Antibody Fv variants against an HTH HARE-type domain

The target is an HTH HARE-type domain-containing protein from Mycoplasmatota.

Target sequence: MKTMLDVAIEFLLEKSGGSQYMEFDTIFDEVEAQLKPKWEKEAAQKELDYSKIRQNKIGELYRLLTVDSRFERNNQGLWITREGFE

Starting Fv, numbered sequentially along its heavy and light chains: VH: EVQLVQSGAEVKKPGASVKVSCKASGYTSTIDNIHWVRQAPGQGLEWIGGIDLNTGYAKYRQKFQGRVTMTADTSTSTVYMELSSLRSEDTAVYYCARLVFDYDSGYLFILVDVWGQGTLVTVSS VL: DVQVTQSPSSLSASVGDRVTITCRSSQSLDDKYGPPMLSWYLHKPGKAPQLLIYEASNRLSGVPDRFSGSGSGTDFTLTISSLQPEDFATYYCMQDDNKSLTFGQGTKVEIK

All the structures and effects on binding described here are predicted by computer, and none has been measured.

1. Light G34V with light N98Y outperforms the starting design in silico and becomes the parent. In CDR-L1, valine rests against target Y62 and R63, where glycine has no stable contact. In CDR-L3, tyrosine gives up a hydrogen bond to the backbone of target T66 but still touches that residue and reaches R73. Heavy Y57 loses its hydrogen bond to target R82. Extra buried surface may explain the gain, though neither substitution is tested alone.

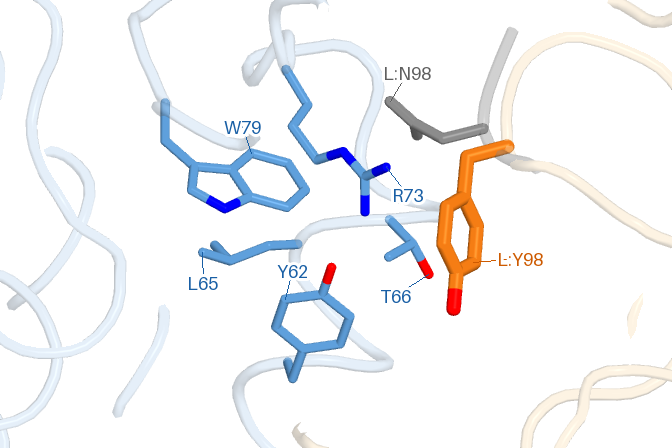
Light N98Y, with the old side chain in gray, the new one in orange, and target residues including T66 and R73 in blue. In every panel, a dashed line is a polar contact in that particular model; some don't hold up in repeat predictions, and the text doesn't count them.

2. The combination of heavy G106D, light D31H and light Y98L is computed to be favorable, and all three carry forward. The new CDR-H3 aspartate forms a salt bridge with target K38, while histidine keeps the contact with target Y62. Leucine lies against target Y62, R63 and T66, and its backbone hydrogen-bonds to R73. As the Fv shifts, target R63 meets light M37 and switches its salt bridge from light E55 to light D96.

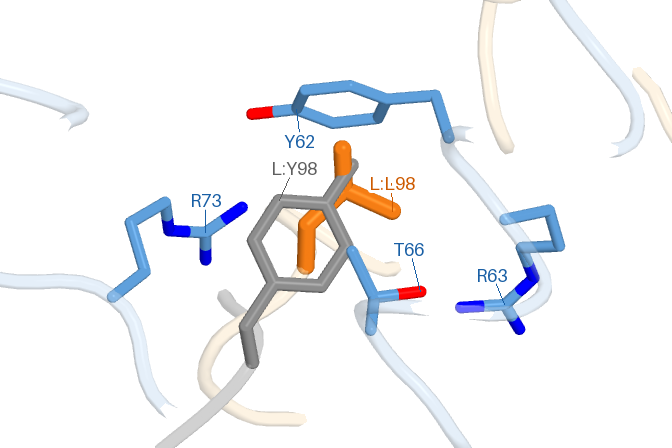
Light Y98L beside target Y62, R63, T66 and R73.

3. With heavy Y57T and light H31Y, the mutant is far inferior by the score. Threonine in CDR-H2 retains target R82 but loses S69, and the new tyrosine fails to keep histidine's contact with target Y62. The pose moves, separating heavy F101 from target V67 and light L98 from target T66. Packing lost across both chains is a plausible cause.

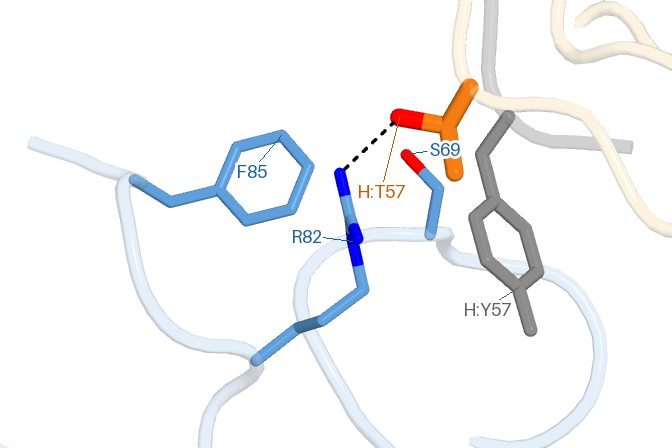
Heavy Y57T near target S69, R82 and F85.

4. Heavy Y103W, heavy Y107A and light Y33F together leave the prediction about level, so the parent stays. Tryptophan drops a contact with target E60, and alanine picks one up at target N56. Phenylalanine cannot make tyrosine's hydrogen bond to target D25, yet still sits against F24, D25, I58 and Y62. This suggests the ring matters more than its hydroxyl.

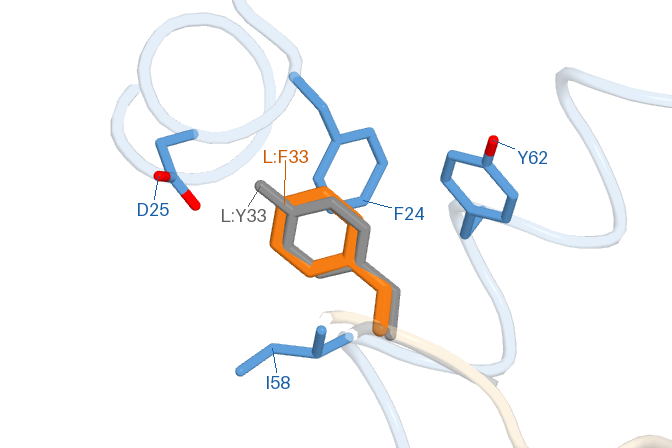
Light Y33F among target F24, D25, I58 and Y62.

5. A mutant carrying heavy I31V, heavy L108G and light H31G is less likely to bind, by the model. Valine preserves the CDR-H1 contacts with target V67 and D68. The glycines, which have no side chain, lose a faint contact with target L64 and the packing against Y62, respectively. These losses, perhaps with greater loop flexibility, may account for the shifted pose and the decline.

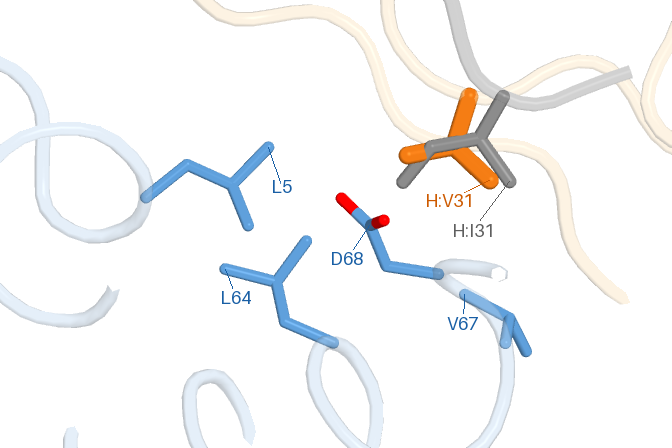
Heavy I31V with target L5, L64, V67 and D68.

6. Pairing heavy Y57F with heavy F101L is computed to be roughly neutral, and neither is kept. Phenylalanine still covers target S69 and R82, without the hydrogen bond to R82. Leucine trades packing against target R63 and V67 for a hydrogen bond from its backbone to R63. Here too, a tyrosine hydroxyl looks dispensable.

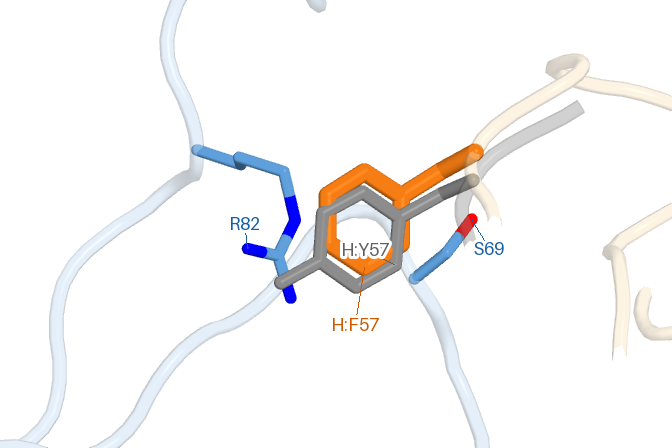
Heavy Y57F next to target S69 and R82.

7. Light Y33W plus light V34Y underperforms by a wide margin in silico. Tryptophan keeps target F24, I58 and Y62 but loses D25, while the neighboring tyrosine keeps Y62 but loses G59. Target R63 also parts from light M37 and light D96. Two enlarged side chains may be more than this helical surface can accommodate.

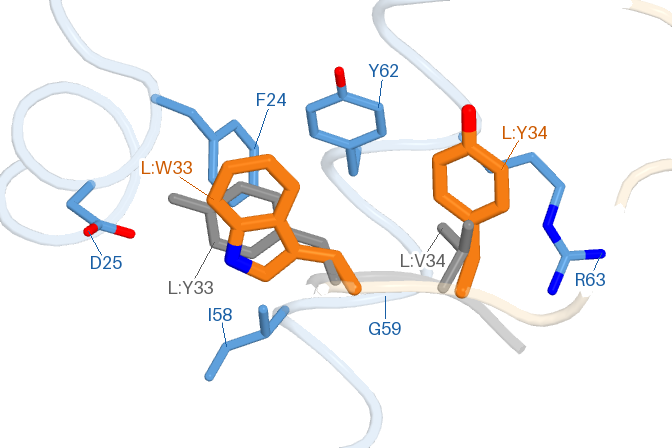
Light Y33W and V34Y facing target F24, D25, I58, G59 and Y62.

8. Heavy Y57F returns alongside light Y33D, and the result is computed to be strongly unfavorable. Of the light-chain tyrosine's four target partners, aspartate retains only I58. The pose changes, and light K32 loses its salt bridge with target D25. Since mutant 6 tolerates heavy Y57F, suspicion falls on replacing a broad ring with a small acid near the acidic target D25.

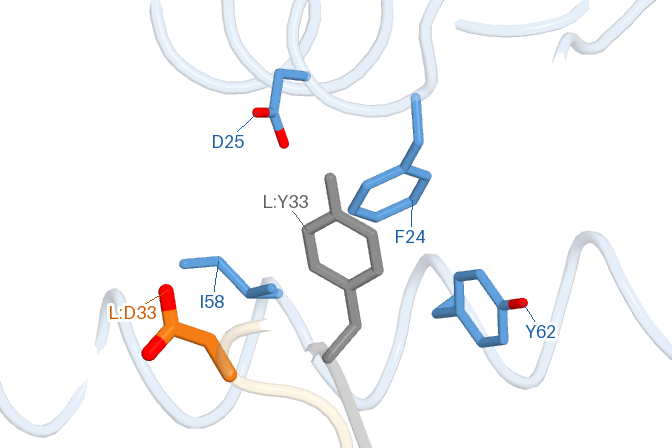
Light Y33D with target F24, D25, I58 and Y62.

9. By the model, a mutant with light M37Q and light L98D is about as likely to bind as the parent, which remains in place. Glutamine adds a hydrogen bond to target R63. Aspartate leaves target Y62, R63 and T66 and rests against R73. New polar contacts in the shifted pose, including a salt bridge from light D97 to target R73, may offset the lost packing.

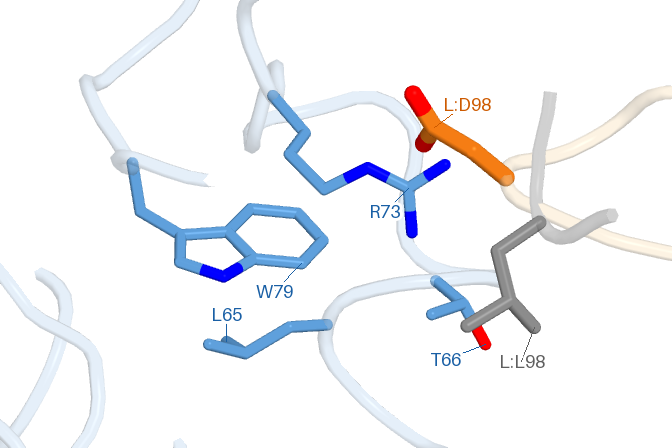
Light L98D near target T66 and R73, with the old binder overlaid on the new pose.

10. Combining heavy Y103N, heavy Y107L and light V34W gives a much inferior design by the score. Asparagine loses target E60, and leucine only grazes N56 and E60. Tryptophan contacts target G59 and R63 but no longer Y62. Its bulk may help displace the Fv, which loses the salt bridge from light D96 to target R63 and the hydrogen bond from light L98 to target R73.

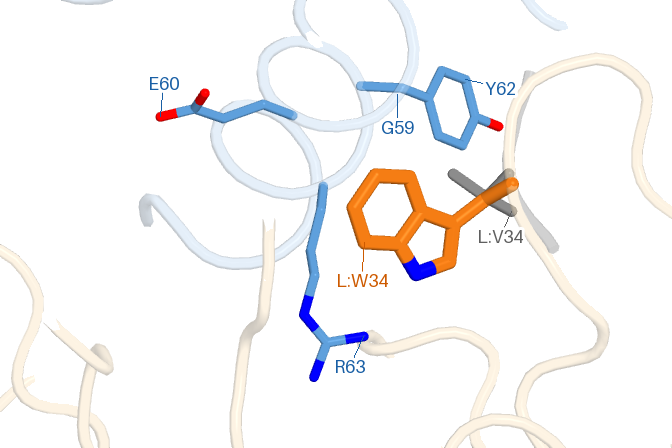
Light V34W beside target G59, E60, Y62 and R63.

11. Heavy F101E with light V34Q underperforms the parent in silico. Glutamate forms a salt bridge with target R63 in place of the ring's packing against R63 and V67. Glutamine holds on to target Y62 but not G59. The new charge pair apparently does not repay the loss of two nonpolar side chains at the interface.

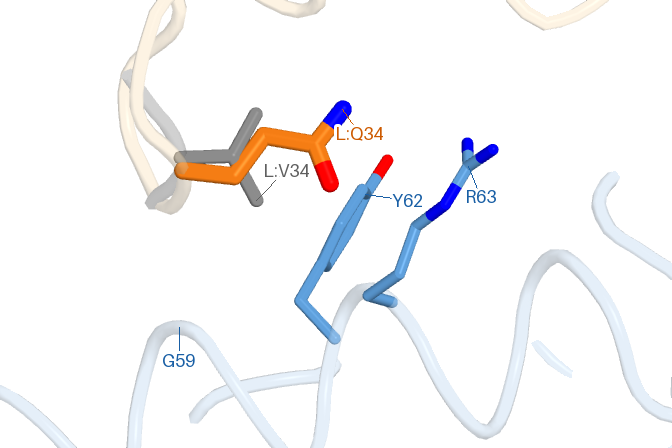
Light V34Q alongside target G59, Y62 and R63.

12. The model finds binding far less likely with heavy L99D, heavy L108A and light V34Y. Neither new heavy-chain residue makes a lasting contact, and a marginal one with target L64 disappears. Tyrosine touches target Y62 and R63 but, as in mutant 7, misses G59. Electrostatics may contribute as well: light K32 loses its salt bridge to target D25, and light K99 approaches the similarly positive target R73.

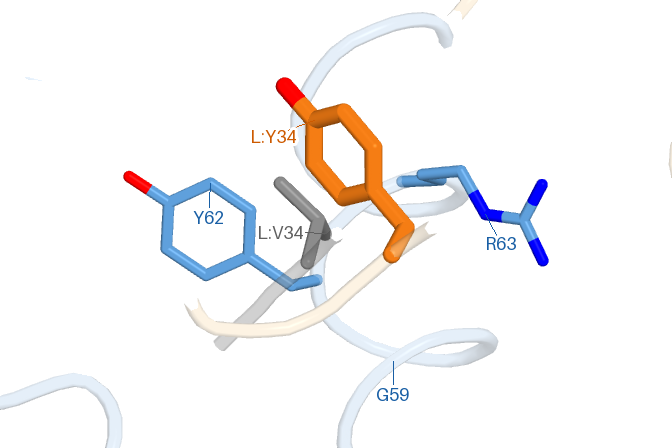
Light V34Y near target G59, Y62 and R63.

13. Together, heavy Y103D, heavy Y107S and light V34A are computed to be very unfavorable. Aspartate exchanges target E60 for a hydrogen bond to T3 as the Fv moves, and serine, like the tyrosine it replaces, has no stable partner. Alanine gives up target G59 and Y62 and merely brushes R63, so it may be too small to fill valine's space.

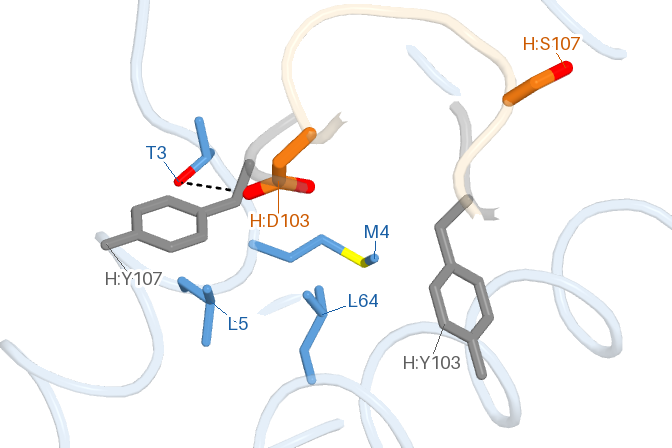
Heavy Y103D and Y107S near target T3, L5 and L64, with the old binder superimposed on the new pose.

14. Heavy L99Q with light L98N is superior by the score and becomes the parent. Glutamine reaches target V67 from a position that had no consistent contact. Asparagine, the starting residue, touches target R73 and gives up leucine's packing against Y62, R63 and T66. In the adjusted pose, heavy I110 meets target R63 and V67, and heavy Y57 hydrogen-bonds to target E72. The benefit may come from this wider heavy-chain contact.

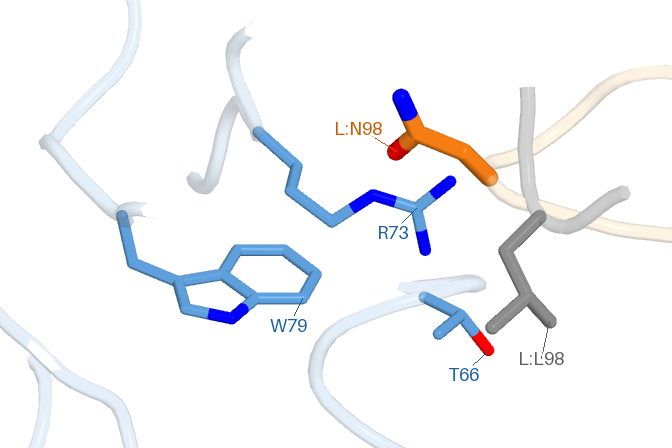
Light L98N by target T66, R73 and W79, with the old binder overlaid on the new pose.

15. Adding heavy T55D and light V34P makes the Fv less likely to bind, by the model. Aspartate swaps a hydrogen bond to target S69 for a salt bridge with R82. Proline only skims target G59, whereas valine covers G59, Y62 and R63, and light Y33 stops packing against target D25. Proline's constrained backbone may suit this loop poorly.

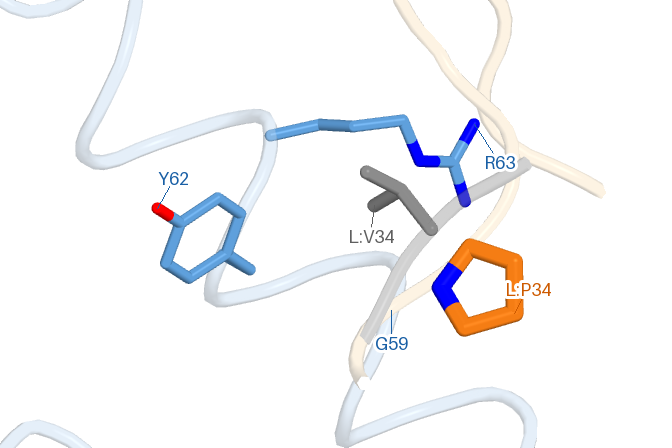
Light V34P facing target G59, Y62 and R63.

16. The heavy D106T and light D97R mutant underperforms in silico. Threonine removes a negative charge that now lies near target E42, and lightly touches N56. Arginine turns a salt bridge with target R73 into an encounter between two positive charges, and both its neighbors lose contacts. That repulsion probably outweighs any relief on the heavy chain.

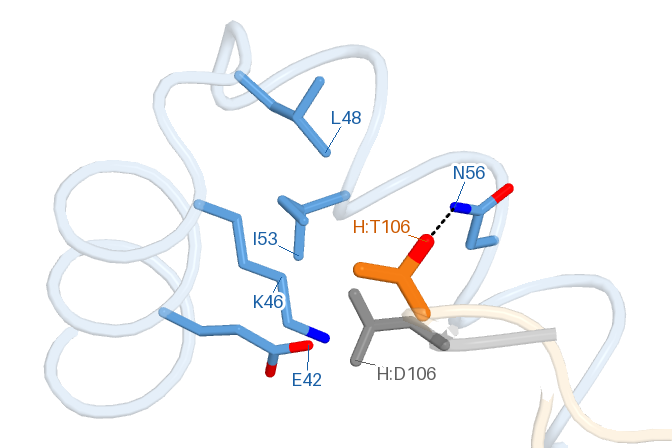
Heavy D106T with target E42, K46 and N56.

17. Heavy Y103F combined with light P35N is inferior by the score. Neither position holds a steady contact before or after, while heavy Y107 gains target N56 and heavy F109 gains target R63. The contacts do not explain this result.

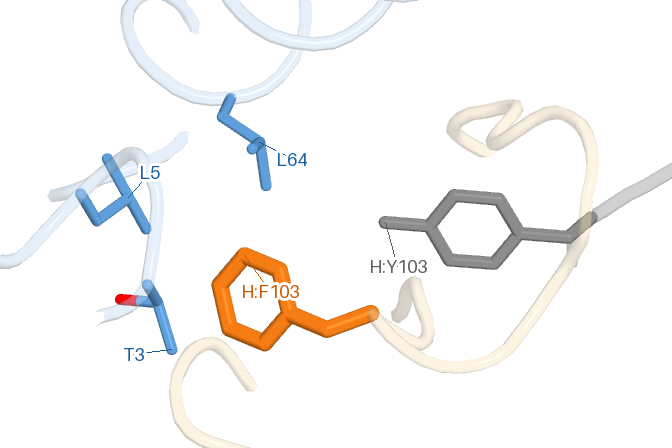
Heavy Y103F and target T3, L5 and L64, with the old binder superimposed on the new pose.

The best design overall is mutant 14, which far outperforms the start in silico and has a confidently predicted interface. Its net substitutions are heavy L99Q, heavy G106D, light D31H and light G34V.

Final sequence: VH: EVQLVQSGAEVKKPGASVKVSCKASGYTSTIDNIHWVRQAPGQGLEWIGGIDLNTGYAKYRQKFQGRVTMTADTSTSTVYMELSSLRSEDTAVYYCARQVFDYDSDYLFILVDVWGQGTLVTVSS VL: DVQVTQSPSSLSASVGDRVTITCRSSQSLDHKYVPPMLSWYLHKPGKAPQLLIYEASNRLSGVPDRFSGSGSGTDFTLTISSLQPEDFATYYCMQDDNKSLTFGQGTKVEIK

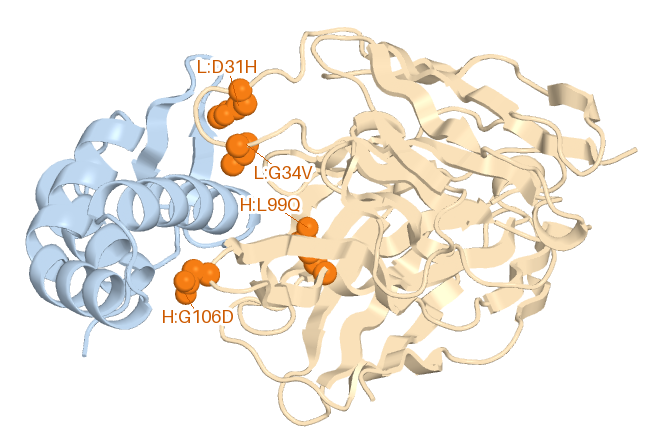
The final complex, with the target in pale blue, the binder in pale orange, and side chains that differ from the start as orange spheres.

Against this target, the predictions favor a CDR-L1 that fits closely around target Y62. That means histidine at light 31, a tyrosine or phenylalanine ring at light 33 reaching target F24 and I58, and valine at light 34 over target G59. Every mutant that replaces this valine, whether with a larger, smaller, polar or cyclic residue, fares worse, although each carries other substitutions too.

On the heavy chain, the favored design places I31, Q99 and I110 around target V67, with heavy N33 bonding to its backbone. Target S69 takes hydrogen bonds from heavy D52 and T55 and contacts an aromatic ring at heavy 57. Complementary charges complete the interface: light K32 with target D25, light E55 with target R63, and light D97 with target R73. Light K99 hydrogen-bonds to the target backbone at L65, D68 and F71, while light 98 accepts varied side chains. The predictions argue against crowding CDR-L1, trading interface rings for small or charged residues, and setting a positive charge beside target R73.